# Design review: a minibinder against a Paenibacillus alpha/beta fold hydrolase

The target was an alpha/beta fold hydrolase from an unclassified Paenibacillus, or possibly one domain of it.

Target sequence: MQLYETMVNNQGVYIHVAEVHRKLRNEQTSLVIIPGLSESAEDYIAIMEKLTPRHIVVITLRGRGRSDSPASGYTLEDHISDIDAAICHLELEQFVLMGYSRGVSYQLGYAVQNPERIQV

Starting minibinder sequence: MRIVRVVKERELTEDGVDYEAFRLEAEDGTVLRALAAYEIDPRRGRPPFINFIEPLPESERPNPERFVRRRRELVRPFLEWFRRRRRR

Here is the predicted structure of the unmutated complex.
Amino acid sequence: MQLYETMVNNQGVYIHVAEVHRKLRNEQTSLVIIPGLSESAEDYIAIMEKLTPRHIVVITLRGRGRSDSPASGYTLEDHISDIDAAICHLELEQFVLMGYSRGVSYQLGYAVQNPERIQV
Amino acid sequence: MRIVRVVKERELTEDGVDYEAFRLEAEDGTVLRALAAYEIDPRRGRPPFINFIEPLPESERPNPERFVRRRRELVRPFLEWFRRRRRR
């Protein structure tokens, strides 16, 4: 399984983004995952190895894992902007959006602002 | 933009997984569909859930069975994996 990782600069807050199977992004719609409160991309790597191969992206939001943990700036909009920064960096136009547990609030906030990006 | 109405349109249980389909209506008229999926374990409280969000075109009505089929390949492995992590 081919893993790619990068840090995306969101107005001075660096957001860790992990991808697997990047070469498949043009063959099947990408899956973007918004983790829960205590989770990061590393928590998802093992399960990604067991799925049918496709481009999968995990965005580690601020305050977690390898992403920056600023002293303030943890509003709903700040978390949504982390998602947007990652999506724009990857140049994804449409994708399936999945959220887990506490990540669902940020997933919903992003989706409401960007419905055209969500794929069936 | 804000969600102003949430309607649960369907519940479905399949292979020990409970699925709840919702219609989410925003104040600007945008309509989204959400599918929450979680595993039922009578010995424990409700586990954390997975949620998928997609647009709901005006020409389509929610069909949770069709939606479940599209997402099945992702739901069960994630639920099993999350369950194992919680047993730590």

All structures and binding effects described here were computed, and none was measured in an experiment.

## The binder's strands and helix

Step 1 made P55E in the starting design, and the variant was predicted to bind far more weakly. P55, in binder strand 4, had rested against target I118, whereas the glutamate variant could not be placed reliably on the target. A negative charge may have suited this nonpolar spot poorly. The starting design remained the incumbent.

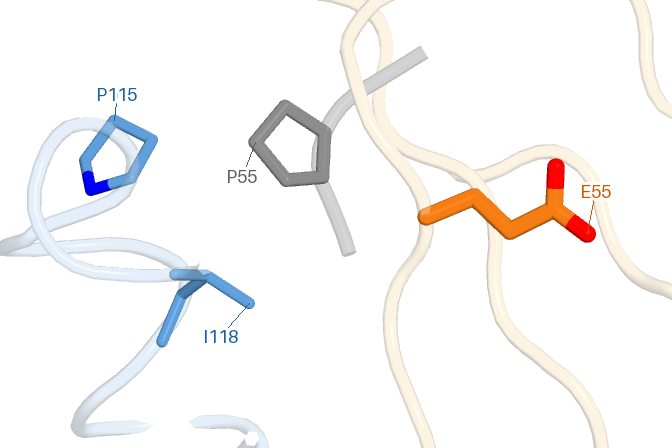
P55E is laid onto the earlier design's pose beside target P115 and I118, with the old side chain gray, the new one orange and target residues blue. Here and below, any dashes link polar atoms that lie close in one sampled model; the discussion ignores those that don't recur across predictions.

Step 2 combined R70I, P77F and W81N in the binder's helix and was expected to reduce affinity sharply. R70 had contacted target V120, P77 had met L51, and W81 had covered D43 and I47. No dependable complex emerged for the variant. Trading a large aromatic ring for a small amide plausibly cost packing, but the three effects could not be separated. All were discarded.

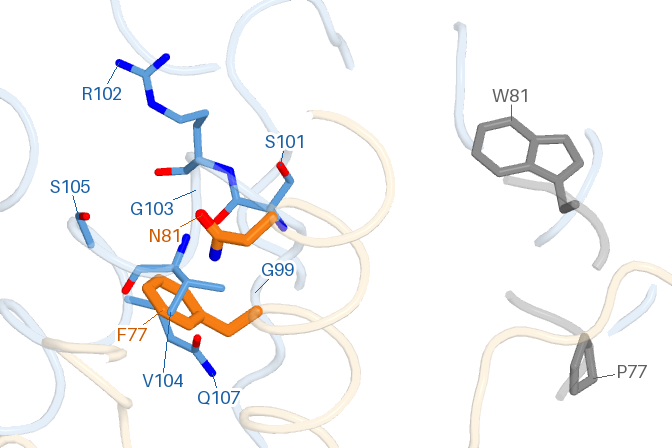
W81N and P77F are overlaid on the earlier pose, with target residues including G99, S101, V104 and Q107.

R10Y, in step 3, was predicted to be deleterious and was not kept. R10, in binder strand 1, had no lasting contact with the target, yet the tyrosine left the binding mode uncertain. The contacts did not explain this result.

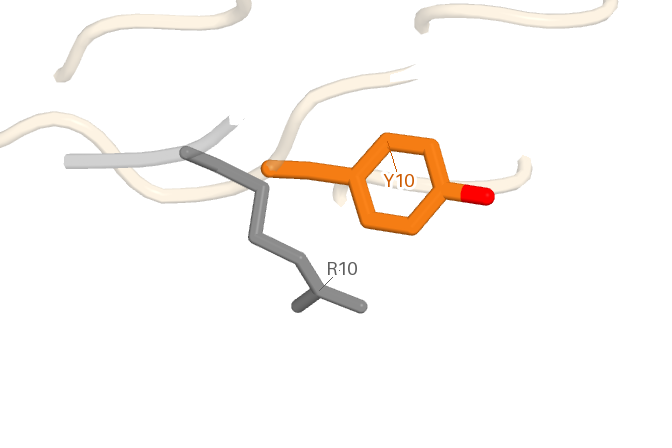
R10Y is shown with no target residue near enough to draw.

Step 4 paired T30I with W81F, giving a design predicted to bind more tightly. In binder strand 3, position 30 moved from target P115 to E116 and Q119. In the helix, F81 kept tryptophan's contact with target I47 and exchanged D43 for Y44. Binder F78 also gained target L31, while binder R85 lost its salt bridge to D43. More purely hydrophobic side chains may have fitted these sites better, though neither mutation was tested alone. This design became the incumbent.

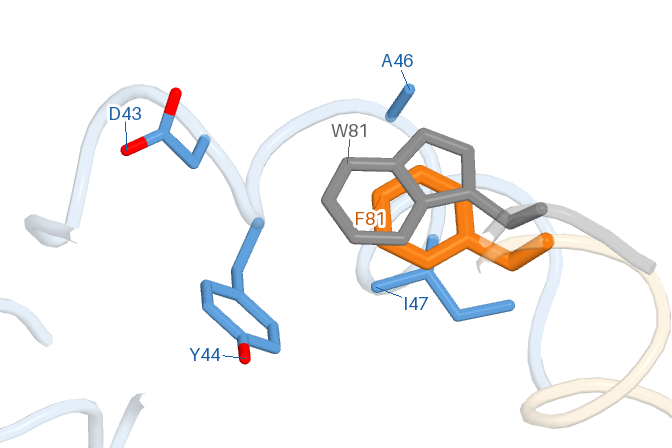
W81F is shown with target D43, Y44, A46 and I47.

## The strand pairing and its surroundings

In step 5, N51A and E54V were together predicted to be strongly deleterious. N51, in binder strand 4, had made a backbone hydrogen bond with target G99, lain against V104 and Q107, and hydrogen-bonded to Q107. Binder E54 had touched target V96. Neither replacement held a steady contact, and binder I50, I53 and F78 lost target M98, A111 and Y44, respectively, although binder R71 gained V120. The spread of losses suggested a loosened strand pairing, perhaps because alanine lacks asparagine's hydrogen-bonding amide. The incumbent stood.

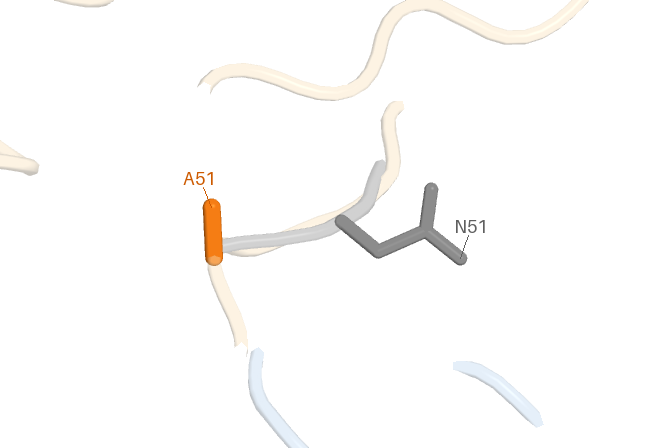
N51A is shown with the old binder laid onto the new pose and no target residue close enough to draw.

Step 6 introduced R66A, which was expected to enhance affinity greatly. Neither residue at this binder helix position engaged the target steadily, and the only added contact was between binder R2 and target Q113. The contacts therefore explained little. Alanine favors helices and may have helped the binder hold its shape. The mutation was carried forward.

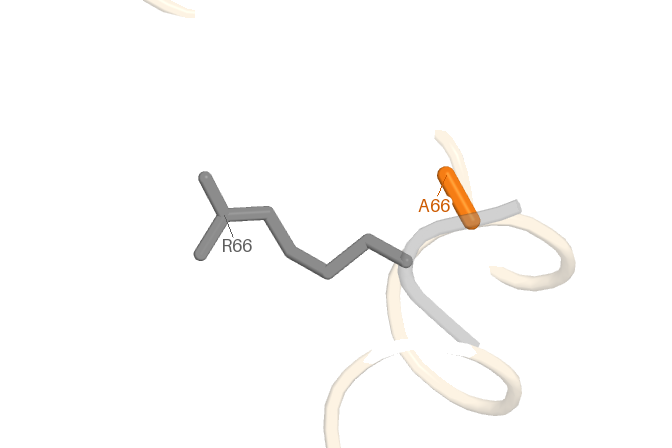
R66A appears without any target residue in drawing range.

With L32A and L56E, the step 7 variant was predicted to bind much more weakly. L32, in binder strand 3, had nestled against target P115 and I118, while alanine only grazed I118. Binder loop residue 56 lost its faint contact with target Q119. Binder I3 also lost its backbone hydrogen bond to target V112, and binder R2 and A26 parted from Q113 and P115. Shrinking the leucine at 32 may have undermined this whole patch, although the new charge at 56 could have contributed. Both mutations were dropped.

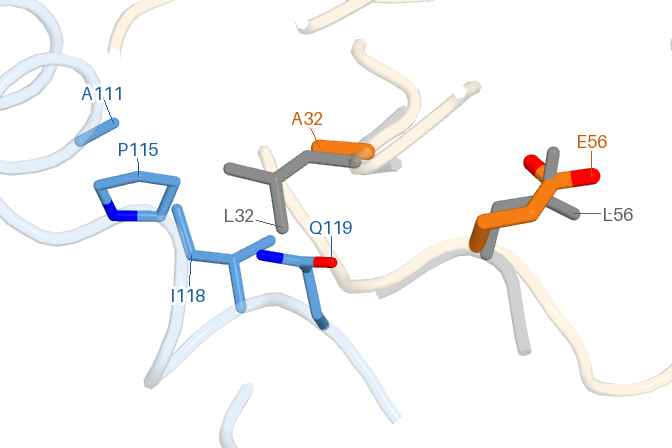
L32A and L56E are shown with target A111, P115, I118 and Q119.

Step 8, F49L alone, was predicted to be neutral. Like phenylalanine, leucine in binder strand 4 made a backbone hydrogen bond with target S101 and leaned on V104. The aromatic ring thus appeared dispensable, but the incumbent was unchanged.

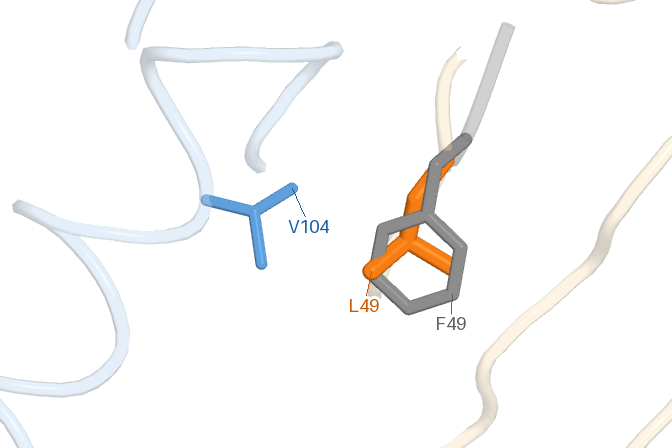
F49L is shown beside target V104.

Step 9 changed binder strand 4 with F49I, N51L and F52N, and a large drop in affinity was expected. Beyond the contacts of positions 49 and 51 with target G99, S101, V104 and Q107, binder F52 had lain on target L31, V96 and M98. The variant had no trustworthy placement and was rejected. It put a hydrocarbon at a hydrogen-bonding site and an amide on a hydrophobic patch, and either mismatch could have been costly.

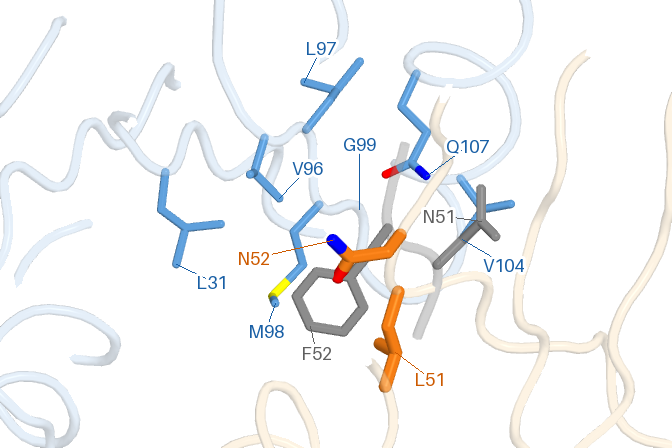
N51L and F52N are shown with target residues including L31, V96, M98, G99 and Q107.

## Hydrophobic patches and the periphery

F82M, in step 10, was predicted to weaken binding severely and was set aside. From the binder's helix, F82 had reached target Y44, M98 and Y100. With methionine, the complex could not be modelled with confidence. Hydrophobicity alone seemed insufficient in this tyrosine-lined site, which may have needed a flat, rigid ring.

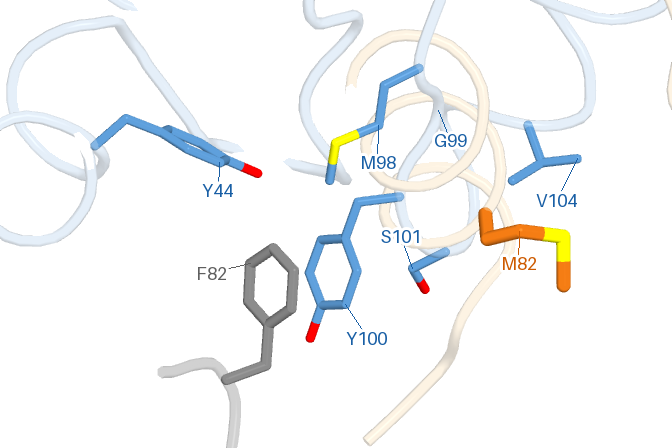
F82M is laid onto the earlier pose among target residues including Y44, M98 and Y100.

Step 11 brought together D18L, F49L and L56A, a combination predicted to be beneficial. Position 18, in binder strand 2, had no steady target contact before or after. L49 kept the backbone bond to target S101 and shifted from V104 to Y100, while A56 gave up a marginal contact with Q119. Binder R71 gained target V96, and binder M1 lost P115. Since F49L alone had been neutral, the gain probably involved the other mutations or their combination, for reasons the contacts left unclear. All three entered the incumbent.

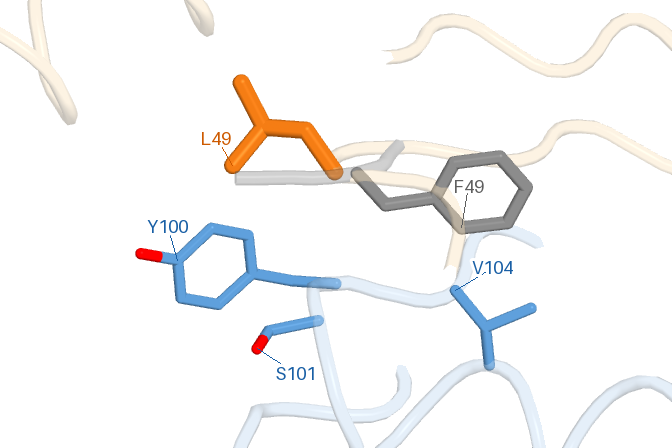
F49L is shown with target Y100, S101 and V104.

Step 12 tried R2L, I30V and I53Y, which were expected to reduce affinity substantially. Binder loop residue R2 had only brushed target V112, Q113 and P115, and I30 had contacted P115, E116 and Q119. Binder I53 had paired its backbone with target L97 and fitted against Q107, L108 and A111. No reliable arrangement was found for the variant, and it was discarded. Tyrosine may have been too bulky against that target helix, but its effect was not isolated.

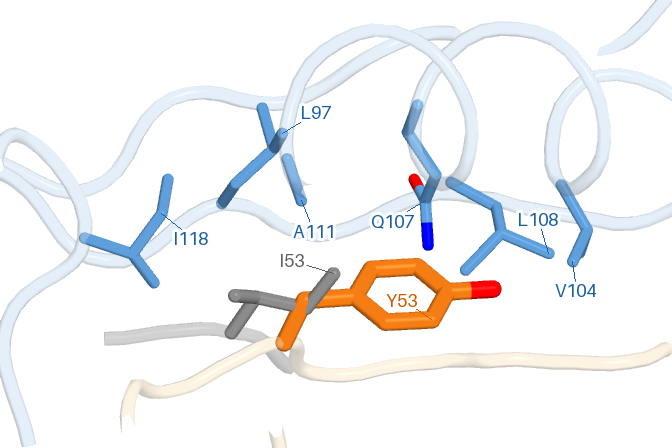
I53Y is shown with target L97, V104, Q107, L108, A111 and I118.

A34S and P62G, in step 13, left predicted affinity about the same. Neither binder position, in strand 3 and a loop respectively, held a target contact before or after. Among the shifts elsewhere, binder P48 moved from target V104 to Y100, and binder L49 did the reverse. The mutations appeared tolerable away from the contact surface, but were not adopted.

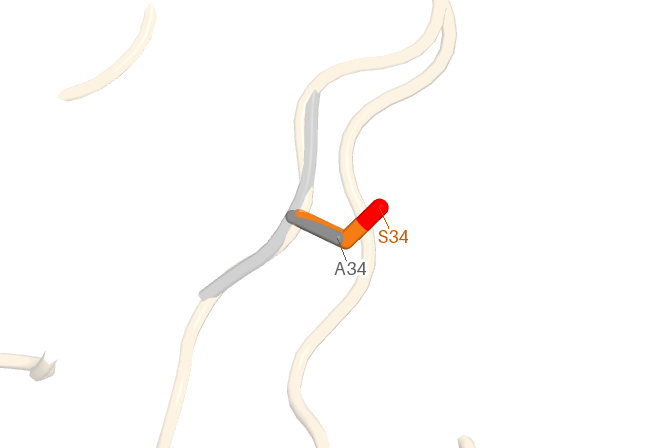
A34S is shown with no target residue close enough to include.

## The helix face and the length of strand 4

Step 14 applied N63K, V75A and P77I and was predicted to be neutral. Binder positions 63, in a loop, and 75, in the helix, made no steady target contact in either form. I77 retained proline's contact with target L51 and added K50. Binder L74 also reached L51, while binder R71 lost both its contact with target V96 and its closeness to the like-charged R54. These changes may have offset one another, and the incumbent stayed.

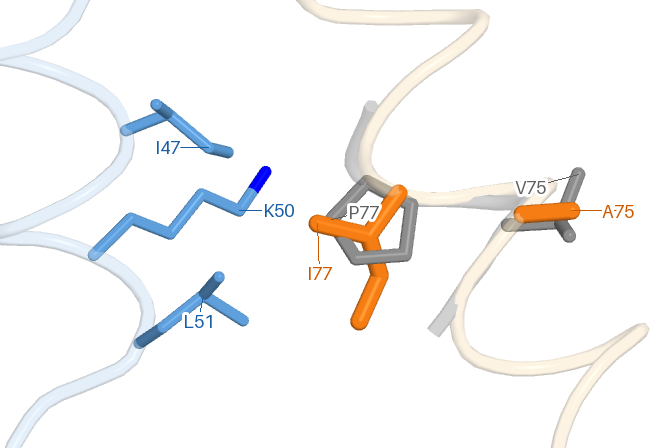
P77I and V75A are shown with target I47, K50 and L51.

The step 15 variant, carrying L49I, I50M and P55R, was predicted to bind about as tightly as the incumbent and did not replace it. Binder I49 preserved the contacts with target Y100 and S101, and M50 stayed on M98. R55 kept target I118 and Q119, added V120 and hydrogen-bonded to the I118 backbone, while binder I30 lost Q119. Proline was apparently not essential at 55, so the P55E result may have reflected glutamate's charge or its side chain's inability to donate such a bond.

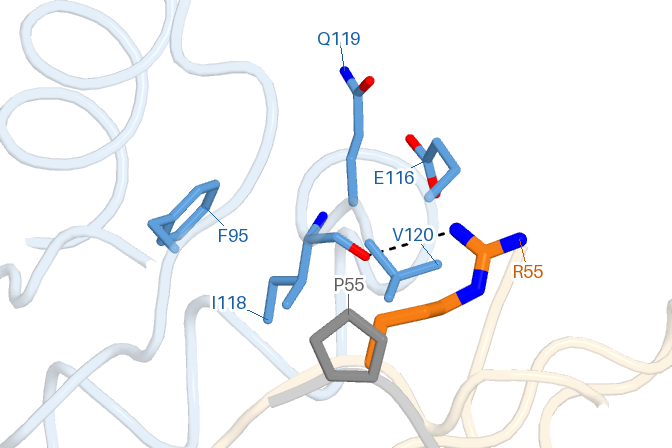
P55R is shown with target F95, E116, I118, Q119 and V120.

In step 16, N51L with F78L was predicted to be highly deleterious. Binder N51 had hydrogen-bonded to target G99 and Q107, and F78 had extended from the helix to target L31, I33, I47, L51 and M98. The variant found no convincing position on the target and was dropped. Losing either the amide or the broad ring could have explained this. Every variant that replaced N51 fared much worse, but each carried other mutations too.

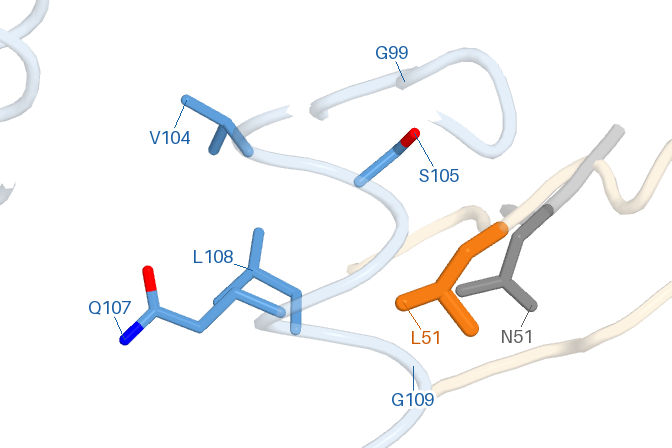
N51L is shown with target residues including G99, V104, Q107 and L108.

Step 17 made the binder loop mutations P48I and R88Q, with no appreciable change in affinity expected. P48 had rested on target V104, whereas I48 only skimmed Y100, and position 88 had no steady partner either way. Binder L49 moved from Y100 to V104, possibly compensating. Neither mutation was retained.

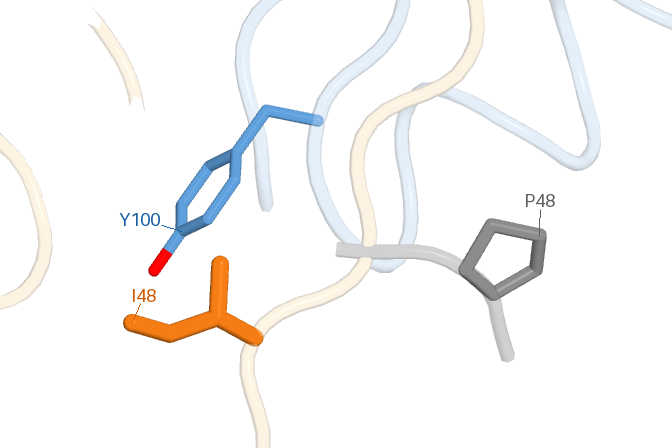
P48I is shown near target Y100, with the old binder laid onto the new pose.

## The interface as a whole

The best design was the incumbent from step 11, carrying D18L, T30I, F49L, L56A, R66A and W81F. It was predicted to bind far more tightly than the starting design, and its interface was modelled with confidence.

Final sequence: MRIVRVVKERELTEDGVLYEAFRLEAEDGIVLRALAAYEIDPRRGRPPLINFIEPAPESERPNPEAFVRRRRELVRPFLEFFRRRRRR

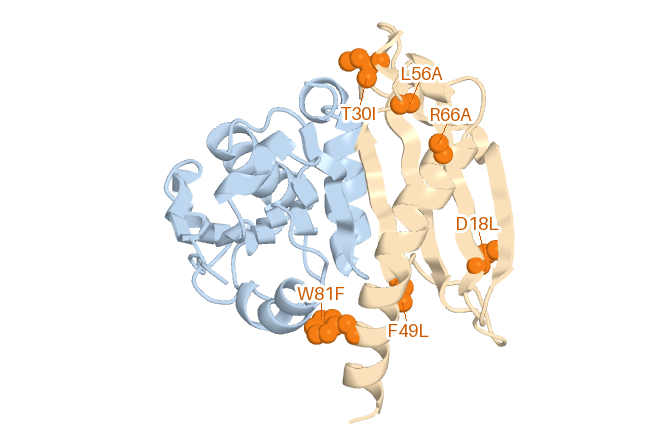
The whole final complex is shown with the target pale blue, the binder pale orange and side chains that differ from the start as orange spheres.

The predictions favored a binder strand whose backbone at positions 49, 51 and 53 paired with target S101, G99 and L97. Along it, they favored asparagine at 51 for hydrogen bonding to target Q107, phenylalanine at 52 over L31, V96 and M98, and isoleucine at 53 against L108 and A111, although these preferences rested on combined mutations. Binder position 49 accepted phenylalanine, leucine or isoleucine, position 50 isoleucine or methionine, and position 55 proline or arginine.

On the binder's helix, the favored design presented phenylalanines at 78, 81 and 82 to the hydrophobic surface around target Y44, I47 and M98, with the most direct evidence at 82. Binder I30 and L32 supplied aliphatic bulk around target P115 to Q119. Positions outside the contact surface mattered too, with alanine at binder 66 the only gain traced to a single mutation.

The predictions argued against glutamate at binder 55, methionine at 82 and tyrosine at 10. Less directly, they discouraged replacing N51, shrinking L32 or F78, enlarging I53, and putting small polar side chains at 52 or 81.